The target is a DUF2004 domain-containing protein from Bacteroidota, and the sequence here may cover just one domain. Its site is a face of strands and flanking loops, mixing aromatic and acidic side chains.

Target sequence: MPNISTIDEGQGLGDLKFGLERKDVELILGAPDEKETFSFSDDDEDDMTENWHYDALELSLSFDDSDDWRLGTISITSSQYLLKGFAPIGLSKEELEAKLEALGIDDLEYDDWSPEESPVHELMASDSLGINFWFDEDKLSEVQWAPLFLDEETIIWPEIK

The starting design, an 83-residue helical minibinder: SKFRMLPRRERRSRRLLVGRALNLYARVAKRMPPEERERAFAVISEYWASLGEIQDKEEFAALLKKAPKFVFELEEAVEAAEQ

Predicted starting complex, target first:
Amino acid sequence: MPNISTIDEGQGLGDLKFGLERKDVELILGAPDEKETFSFSDDDEDDMTENWHYDALELSLSFDDSDDWRLGTISITSSQYLLKGFAPIGLSKEELEAKLEALGIDDLEYDDWSPEESPVHELMASDSLGINFWFDEDKLSEVQWAPLFLDEETIIWPEIK
Amino acid sequence: SKFRMLPRRERRSRRLLVGRALNLYARVAKRMPPEERERAFAVISEYWASLGEIQDKEEFAALLKKAPKFVFELEEAVEAAEQ
């Protein structure tokens, strides 16, 4: 039975490692409930991204053709997933800040994505973790993460056997 | 495309941000009739394609930040219909 309950910064979601090919992800999780494809270019099919959604797992995955269709991003919305022993989904910004501070994380950056009169969607990001924490009205609603970078062009892919 | 001329780290950052918008949309889209989902996706896809032509980080962010408003308005319409 695959273990997919832990958010592992830079690595994946338990056994679901960044760098896995689409066929290997399907062997672990089965077929997704929905797929969609988009491109950042009308003229060039080389910039394609394929997104997979697993409804019951509250899990979304992304594969890019520029990464040879390797698993490159993971997103979750369920409180079943644990980061360093705690569940981030559902926390307030203050609660998350306290948890991350206790872990020695001091590089949080904040960005407000909501209409000016009301902060509905807020981003709290850590480059050292490679994680984006999204808040809806001060309730953590989505965690996204990806492999870490050695530099601007070099992805640190997990080892896969 | 102009997108693949960006540093790889920047491309990944942008994919995460677009992914957030798509995930918000997917959450609302599951509550819609299939025909309405197809129309909404077509609009969103055209919008996302235009993002790939933007080199400037601030210009990209400004355009993408309009996406949560679109999704928010759609969610309100679905919630009203469910009452």
């Amino acid at each position: 039975m695959p273990n997919i309950s832990t958010i592992d910064e830079g690595q994946g979601l338990g056994d679901l490692k960044f760098g896995l090919e689409r066929k290997d992800v399907e062997l672990i999780l089965g077929a997704p409930d929905e797929k969609e494809t988009f491109s950042f270019s009308d003229d060039d099919e080389d910039d394609m991204t394929e997104n997979w959604h697993y409804d019951a797992l509250e899990l979304s995955l992304s594969f890019d053709d520029s990464d040879d269709w390797r698993l490159g991003t993971i997103s979750i919305t369920s409180s079943q997933y644990l980061l360093k022993g705690f569940a981030p989904i559902g926390l307030s910004k203050e609660e998350l800040e306290a948890k991350l501070e206790a872990l020695g994380i001091d590089d949080l950056e904040y960005d407000d994505w909501s209409p000016e009169e009301s902060p509905v969607h807020e981003l709290m990001a850590s480059d050292s973790l490679g994680i984006n924490f999204w808040f809806d009205e001060d309730k953590l609603s989505e965690v996204q993460w990806a492999p870490l970078f050695l530099d601007e062009e070099t992805i640190i892919w997990p080892e896969i056997k | 495309s102009k997108f693949r001329m960006l540093p790889r780290r920047e491309r990944r950052s942008r994919r995460l941000l677009v992914g957030r918008a798509l995930n918000l949309y997917a959450r609302v889209a599951k509550r819609m009739p299939p025909e309405e989902r197809e129309r909404a996706f077509a609009v969103i896809s055209e919008y996302w394609a235009s993002l790939g032509e933007i080199q400037d980080k601030e210009e990209f962010a400004a355009l993408l930040k309009k996406a949560p408003k679109f999704v928010f308005e759609l969610e309100e319409a679905v919630e009203a219909a469910e009452q």

All structures and outcomes here come from a computer model judging predicted interfaces, and none is measured. Each mutant is compared with its parent, the best design so far. Changes are always in the binder.

What do F3L and L16I do together? In the binder's opening loop, F3 rests against target F40 and D47. On helix 1, L16 touches target T73 and Q144.

The mutant ties with the parent and is set aside. L3 lies against target F40 and S41, while I16 keeps Q144, including a backbone hydrogen bond, but leaves T73. Both positions seem to tolerate another hydrophobic shape.

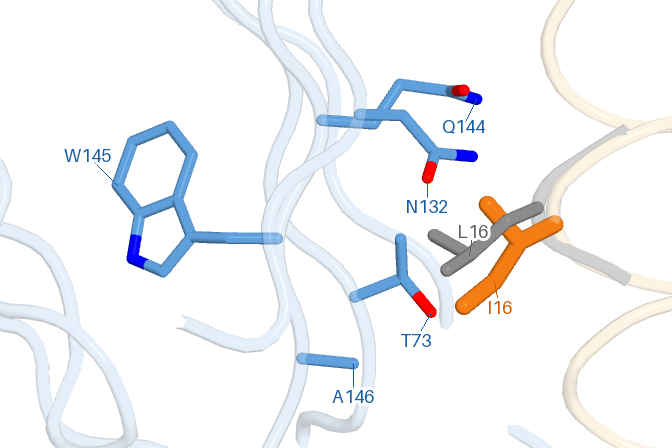
L16I near target T73 and Q144, with the old side chain gray, the new one orange and target residues blue. Here and below, any dashes link polar atoms that lie close in one sampled model; a bond that most other predictions lack is treated as absent in the text.

How do R15Y and G19Q fare on helix 1? R15 forms a salt bridge with target D64, hydrogen-bonds to T49 and touches F40. G19 only grazes target Q144.

Predicted binding is about the same, so the parent stays. Y15 touches target F40 and D64 without arginine's polar bonds, and Q19 hydrogen-bonds to target N51. That gain may offset a loss, or neither change may matter much.

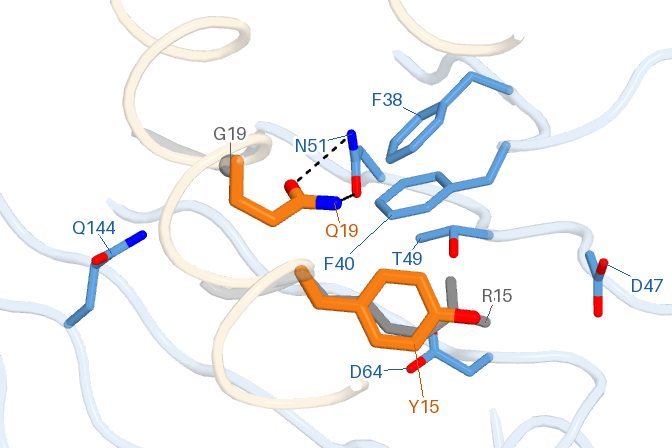
R15Y and G19Q among target F40, T49, N51 and D64.

What follows from pairing R4V with R15P? The loop residue R4 forms a salt bridge with target D46 and leans on D47, while R15 pairs with target D64.

This mutant underperforms by a wide margin in silico and is dropped. The model cannot place it reliably, so its contacts are unknown. Proline probably disrupts helix 1, since it lacks the backbone hydrogen that a helix uses, though R4V may contribute.

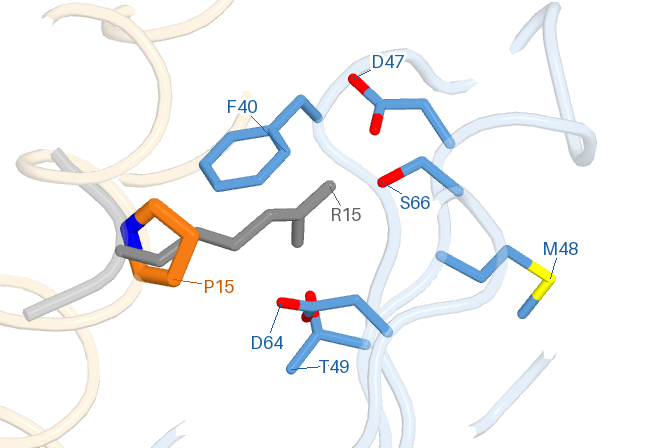
R15P with target F40, T49 and D64.

And L6R with R15W? L6, in the opening loop, just brushes target E153, and R15 sits among target F40, T49 and D64.

The pair underperforms in silico, and the parent remains. R6 stays peripheral, while W15 touches target F40 and T49 but loses D64 entirely. The tyrosine mutant also lacks the salt bridge yet holds level, so tryptophan's bulk, the absence of Q19 or L6R itself may make the difference.

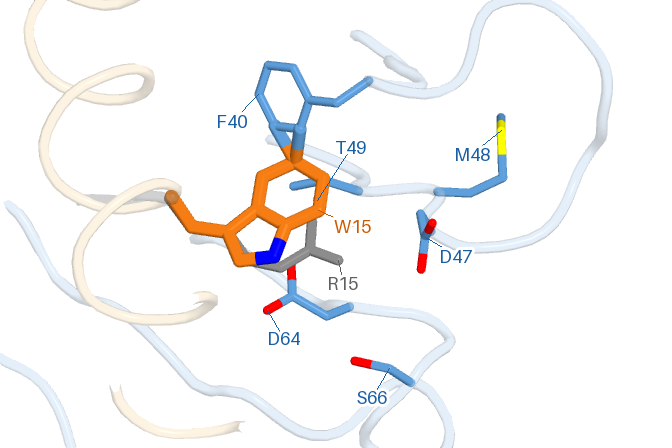
R15W beside target F40, T49 and D64.

Does K65R matter on helix 3? K65 forms a salt bridge with target D111 and lies along W113.

The computed result is level, and lysine stays. R65 keeps both contacts and adds a hydrogen bond to the backbone of target D112. Either long, positive side chain appears to serve.

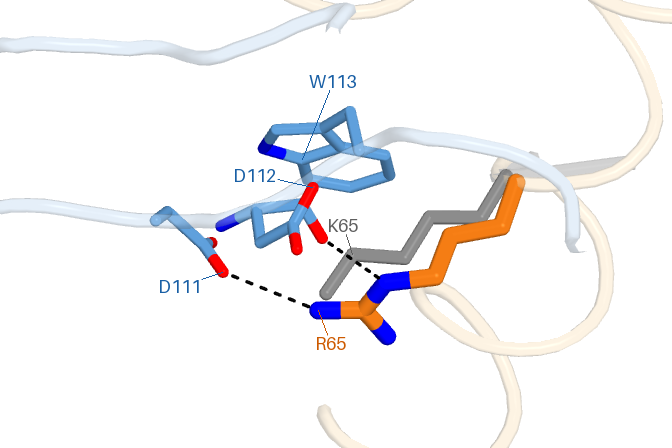
K65R next to target D111, D112 and W113.

What about S50R on helix 2? S50 has no consistent contact with the target.

It outperforms the parent in silico and is carried forward. R50 has no lasting partner either, although binder A26 now meets target H53 and binder R27 forms a salt bridge with target E142. Direct contact does not explain the gain, but arginine favors helices more than serine does and may steady the fold.

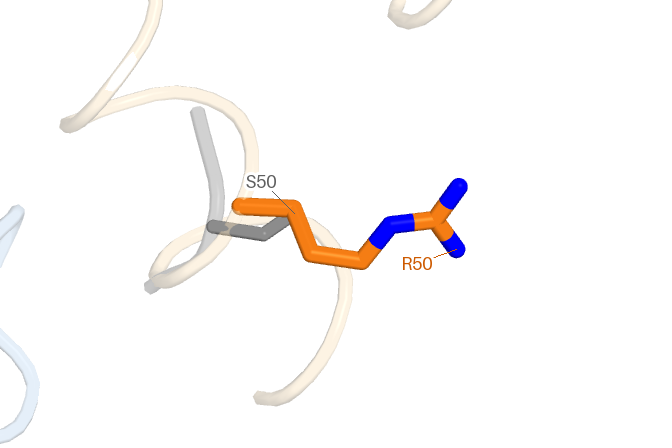
S50R, with no target residue close enough to draw.

How do R9H and R20W affect helix 1? R9 touches target F149 and forms a salt bridge with E152. R20 lies on target W134 and pairs with the acidic D136 and E142.

Together they outperform the parent in silico, and both are kept. H9 retains target F149 and a backbone hydrogen bond with E152, trading the salt bridge for a hydrogen bond to D127. W20 nestles among target W113, H121 and W134. This aromatic patch plausibly suits a large ring better than a charge, but neither change is tested alone.

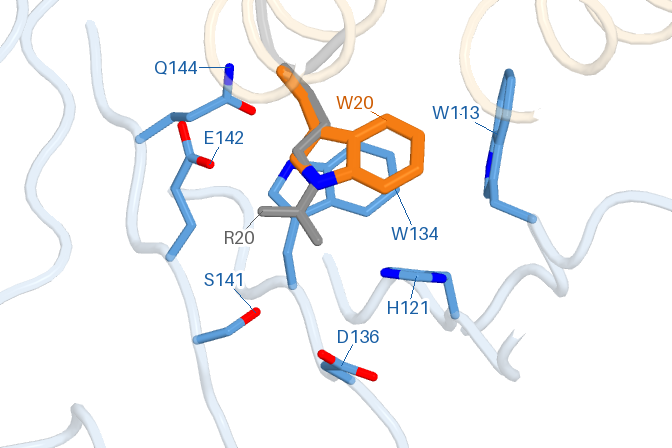
R20W among target W113, H121, W134, D136 and E142.

What happens with P68F on helix 3? In this parent, P68 makes only glancing contact with target P115.

In silico, the mutant outperforms its parent and replaces it. F68 settles against target W113, while binder W20 exchanges that contact for target E142. Binder R12 also loses its salt bridge with target D67 and bonds to the P147 backbone. Aromatic packing, removal of a helical proline, or both could account for the gain.

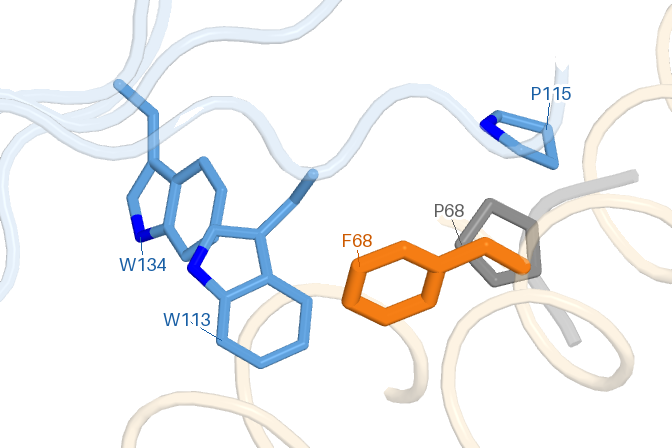
P68F with target W113, P115 and W134.

What is the effect of A26L? This small helix 1 residue sits against target H53.

Leucine underperforms in silico, so alanine stays. L26 reaches target E36 as well as H53, but binder W48 loses target F40. The larger side chain may nudge the binder out of position or cover an acid that prefers water.

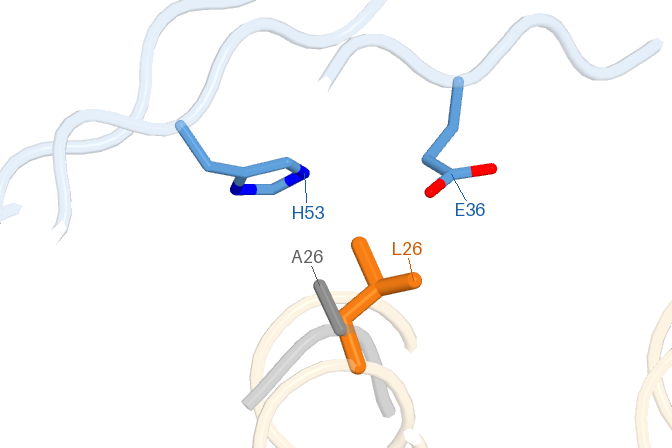
A26L beside target E36 and H53.

How does helix 1 take R12H with N23D? R12 lies against target A146, P147 and F149, and N23 hydrogen-bonds to target S75 and E142.

The prediction hardly moves, and neither change is kept. H12 hydrogen-bonds to target D67 and touches F149 and I155, perhaps replacing what arginine supplies. D23 keeps the bond to target S75 but puts its negative charge near E142.

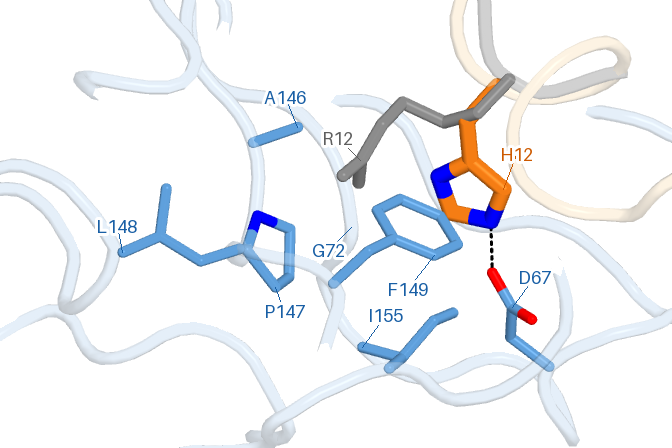
R12H near target D67, F149 and I155.

What does N23D do alone? Again, the asparagine starts out bonded to target S75 and E142.

It too matches the parent in silico and is left behind. D23 hydrogen-bonds to target S60 and S75, which may balance repulsion from E142. This suggests that the previous pair hides no large opposing effects.

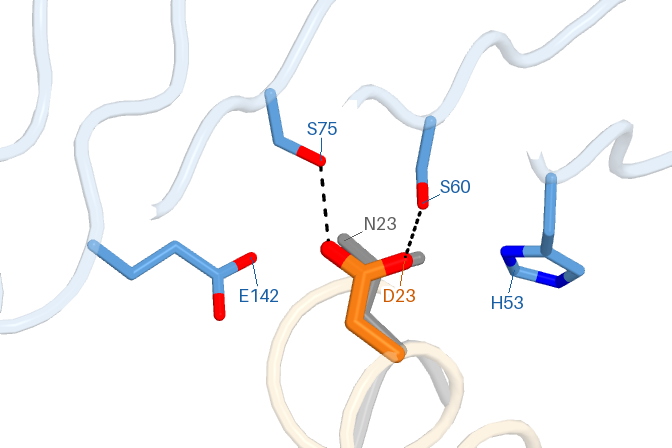
N23D with target S60, S75 and E142.

Does R50L make a difference? The helix 2 arginine has no regular partner on the target.

The two designs come out even, and R50 stays. L50 also makes no sustained target contact. Positive charge therefore seems unnecessary here, and leucine's similar liking for helices fits the idea of a steadier fold.

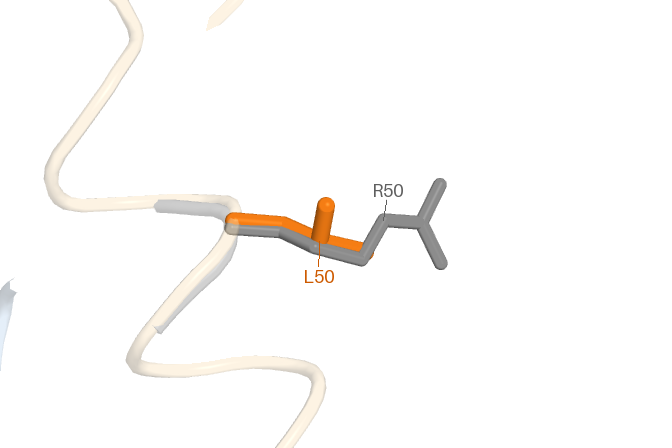
R50L, with no target residue near enough to show.

Where does R12K lead? R12, on helix 1, touches target A146 and F149 and hydrogen-bonds to the P147 backbone.

Modelled binding is essentially unchanged, so the parent stands. K12 forms salt bridges with target D64 and D67 and keeps A146 and F149, but loses P147. The new charge pairs may only repay that loss and the cost of shedding water.

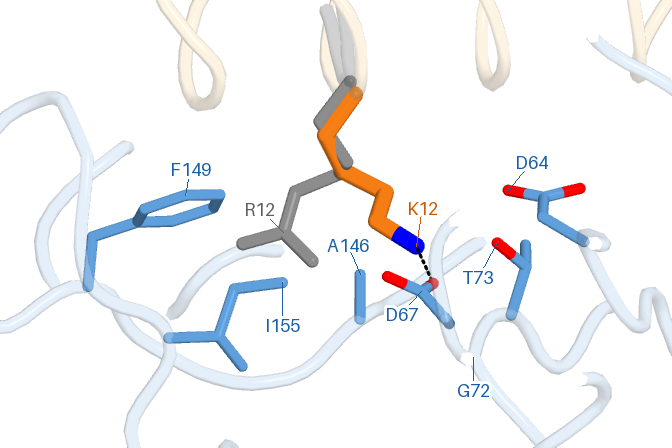
R12K among target D64, D67, A146 and F149.

And the same swap in the opening loop, R4K? R4 pairs with target D46 and rests on D47.

This is a draw in silico, and arginine is retained. K4 reproduces both contacts, suggesting that either positive residue will do.

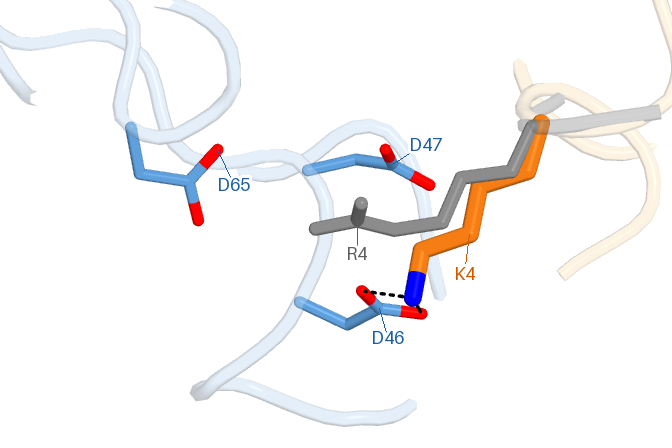
R4K beside target D46 and D47.

What comes of G19I with K30I on helix 1? G19 scarcely reaches target Q144, and K30 forms a salt bridge with target D55.

The mutant performs on a par with the parent and is not adopted. I19 meets target T73, and I30 leaves target D55 for E34. Nearby packing rearranges, with binder V18 gaining target F38 as binder F41 and I44 lose it. The gains and losses may simply cancel.

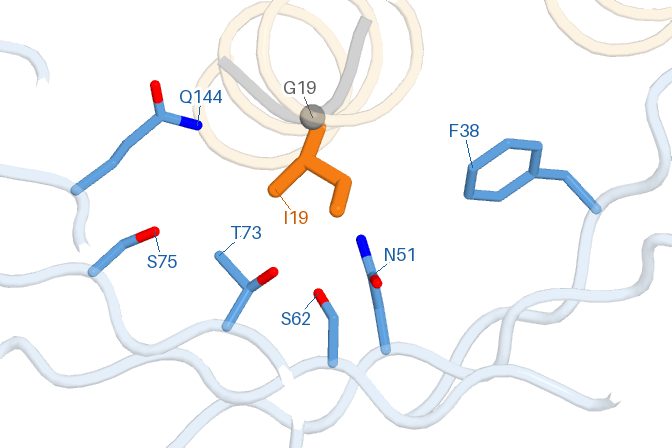
G19I near target F38, T73 and Q144.

The best design overall carries R9H, R20W, S50R and P68F, and it far outperforms the start in silico, with a confidently predicted interface.

Its sequence: SKFRMLPRHERRSRRLLVGWALNLYARVAKRMPPEERERAFAVISEYWARLGEIQDKEEFAALLKKAFKFVFELEEAVEAAEQ

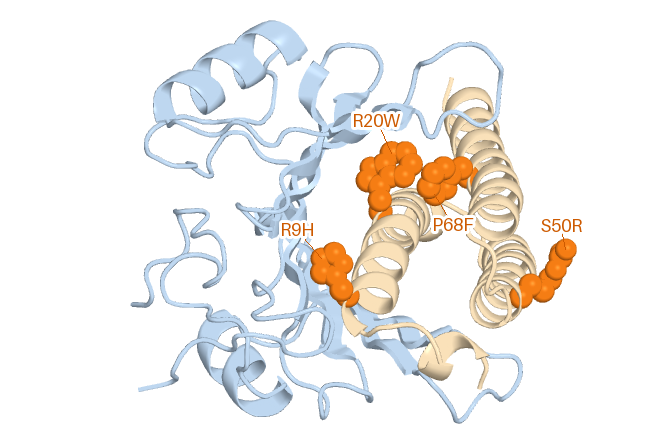
The final complex, with the target pale blue, the binder pale orange and side chains that differ from the start as orange spheres.

Against this target, the predictions favor aromatic and hydrophobic packing bordered by polar contacts. Binder W20 and F68, supported by L17 and L64, cover target W113, H121 and W134, although W20 shares its credit with H9. Binder F3, V18, L22 and W48 help cover a second patch at target F38 and F40. Positive side chains at binder positions 4, 8, 15, 27 and 30 meet the target's acids, while H9 and N23 supply hydrogen bonds. Extra salt bridges alone promise no predicted gain.

Binder position 12 accepts arginine, lysine or histidine, each touching target F149, and position 50 appears to prefer a good helix former, charged or not. The predictions favor keeping position 26 small and, on the evidence of paired changes only, avoiding tryptophan and especially proline at position 15.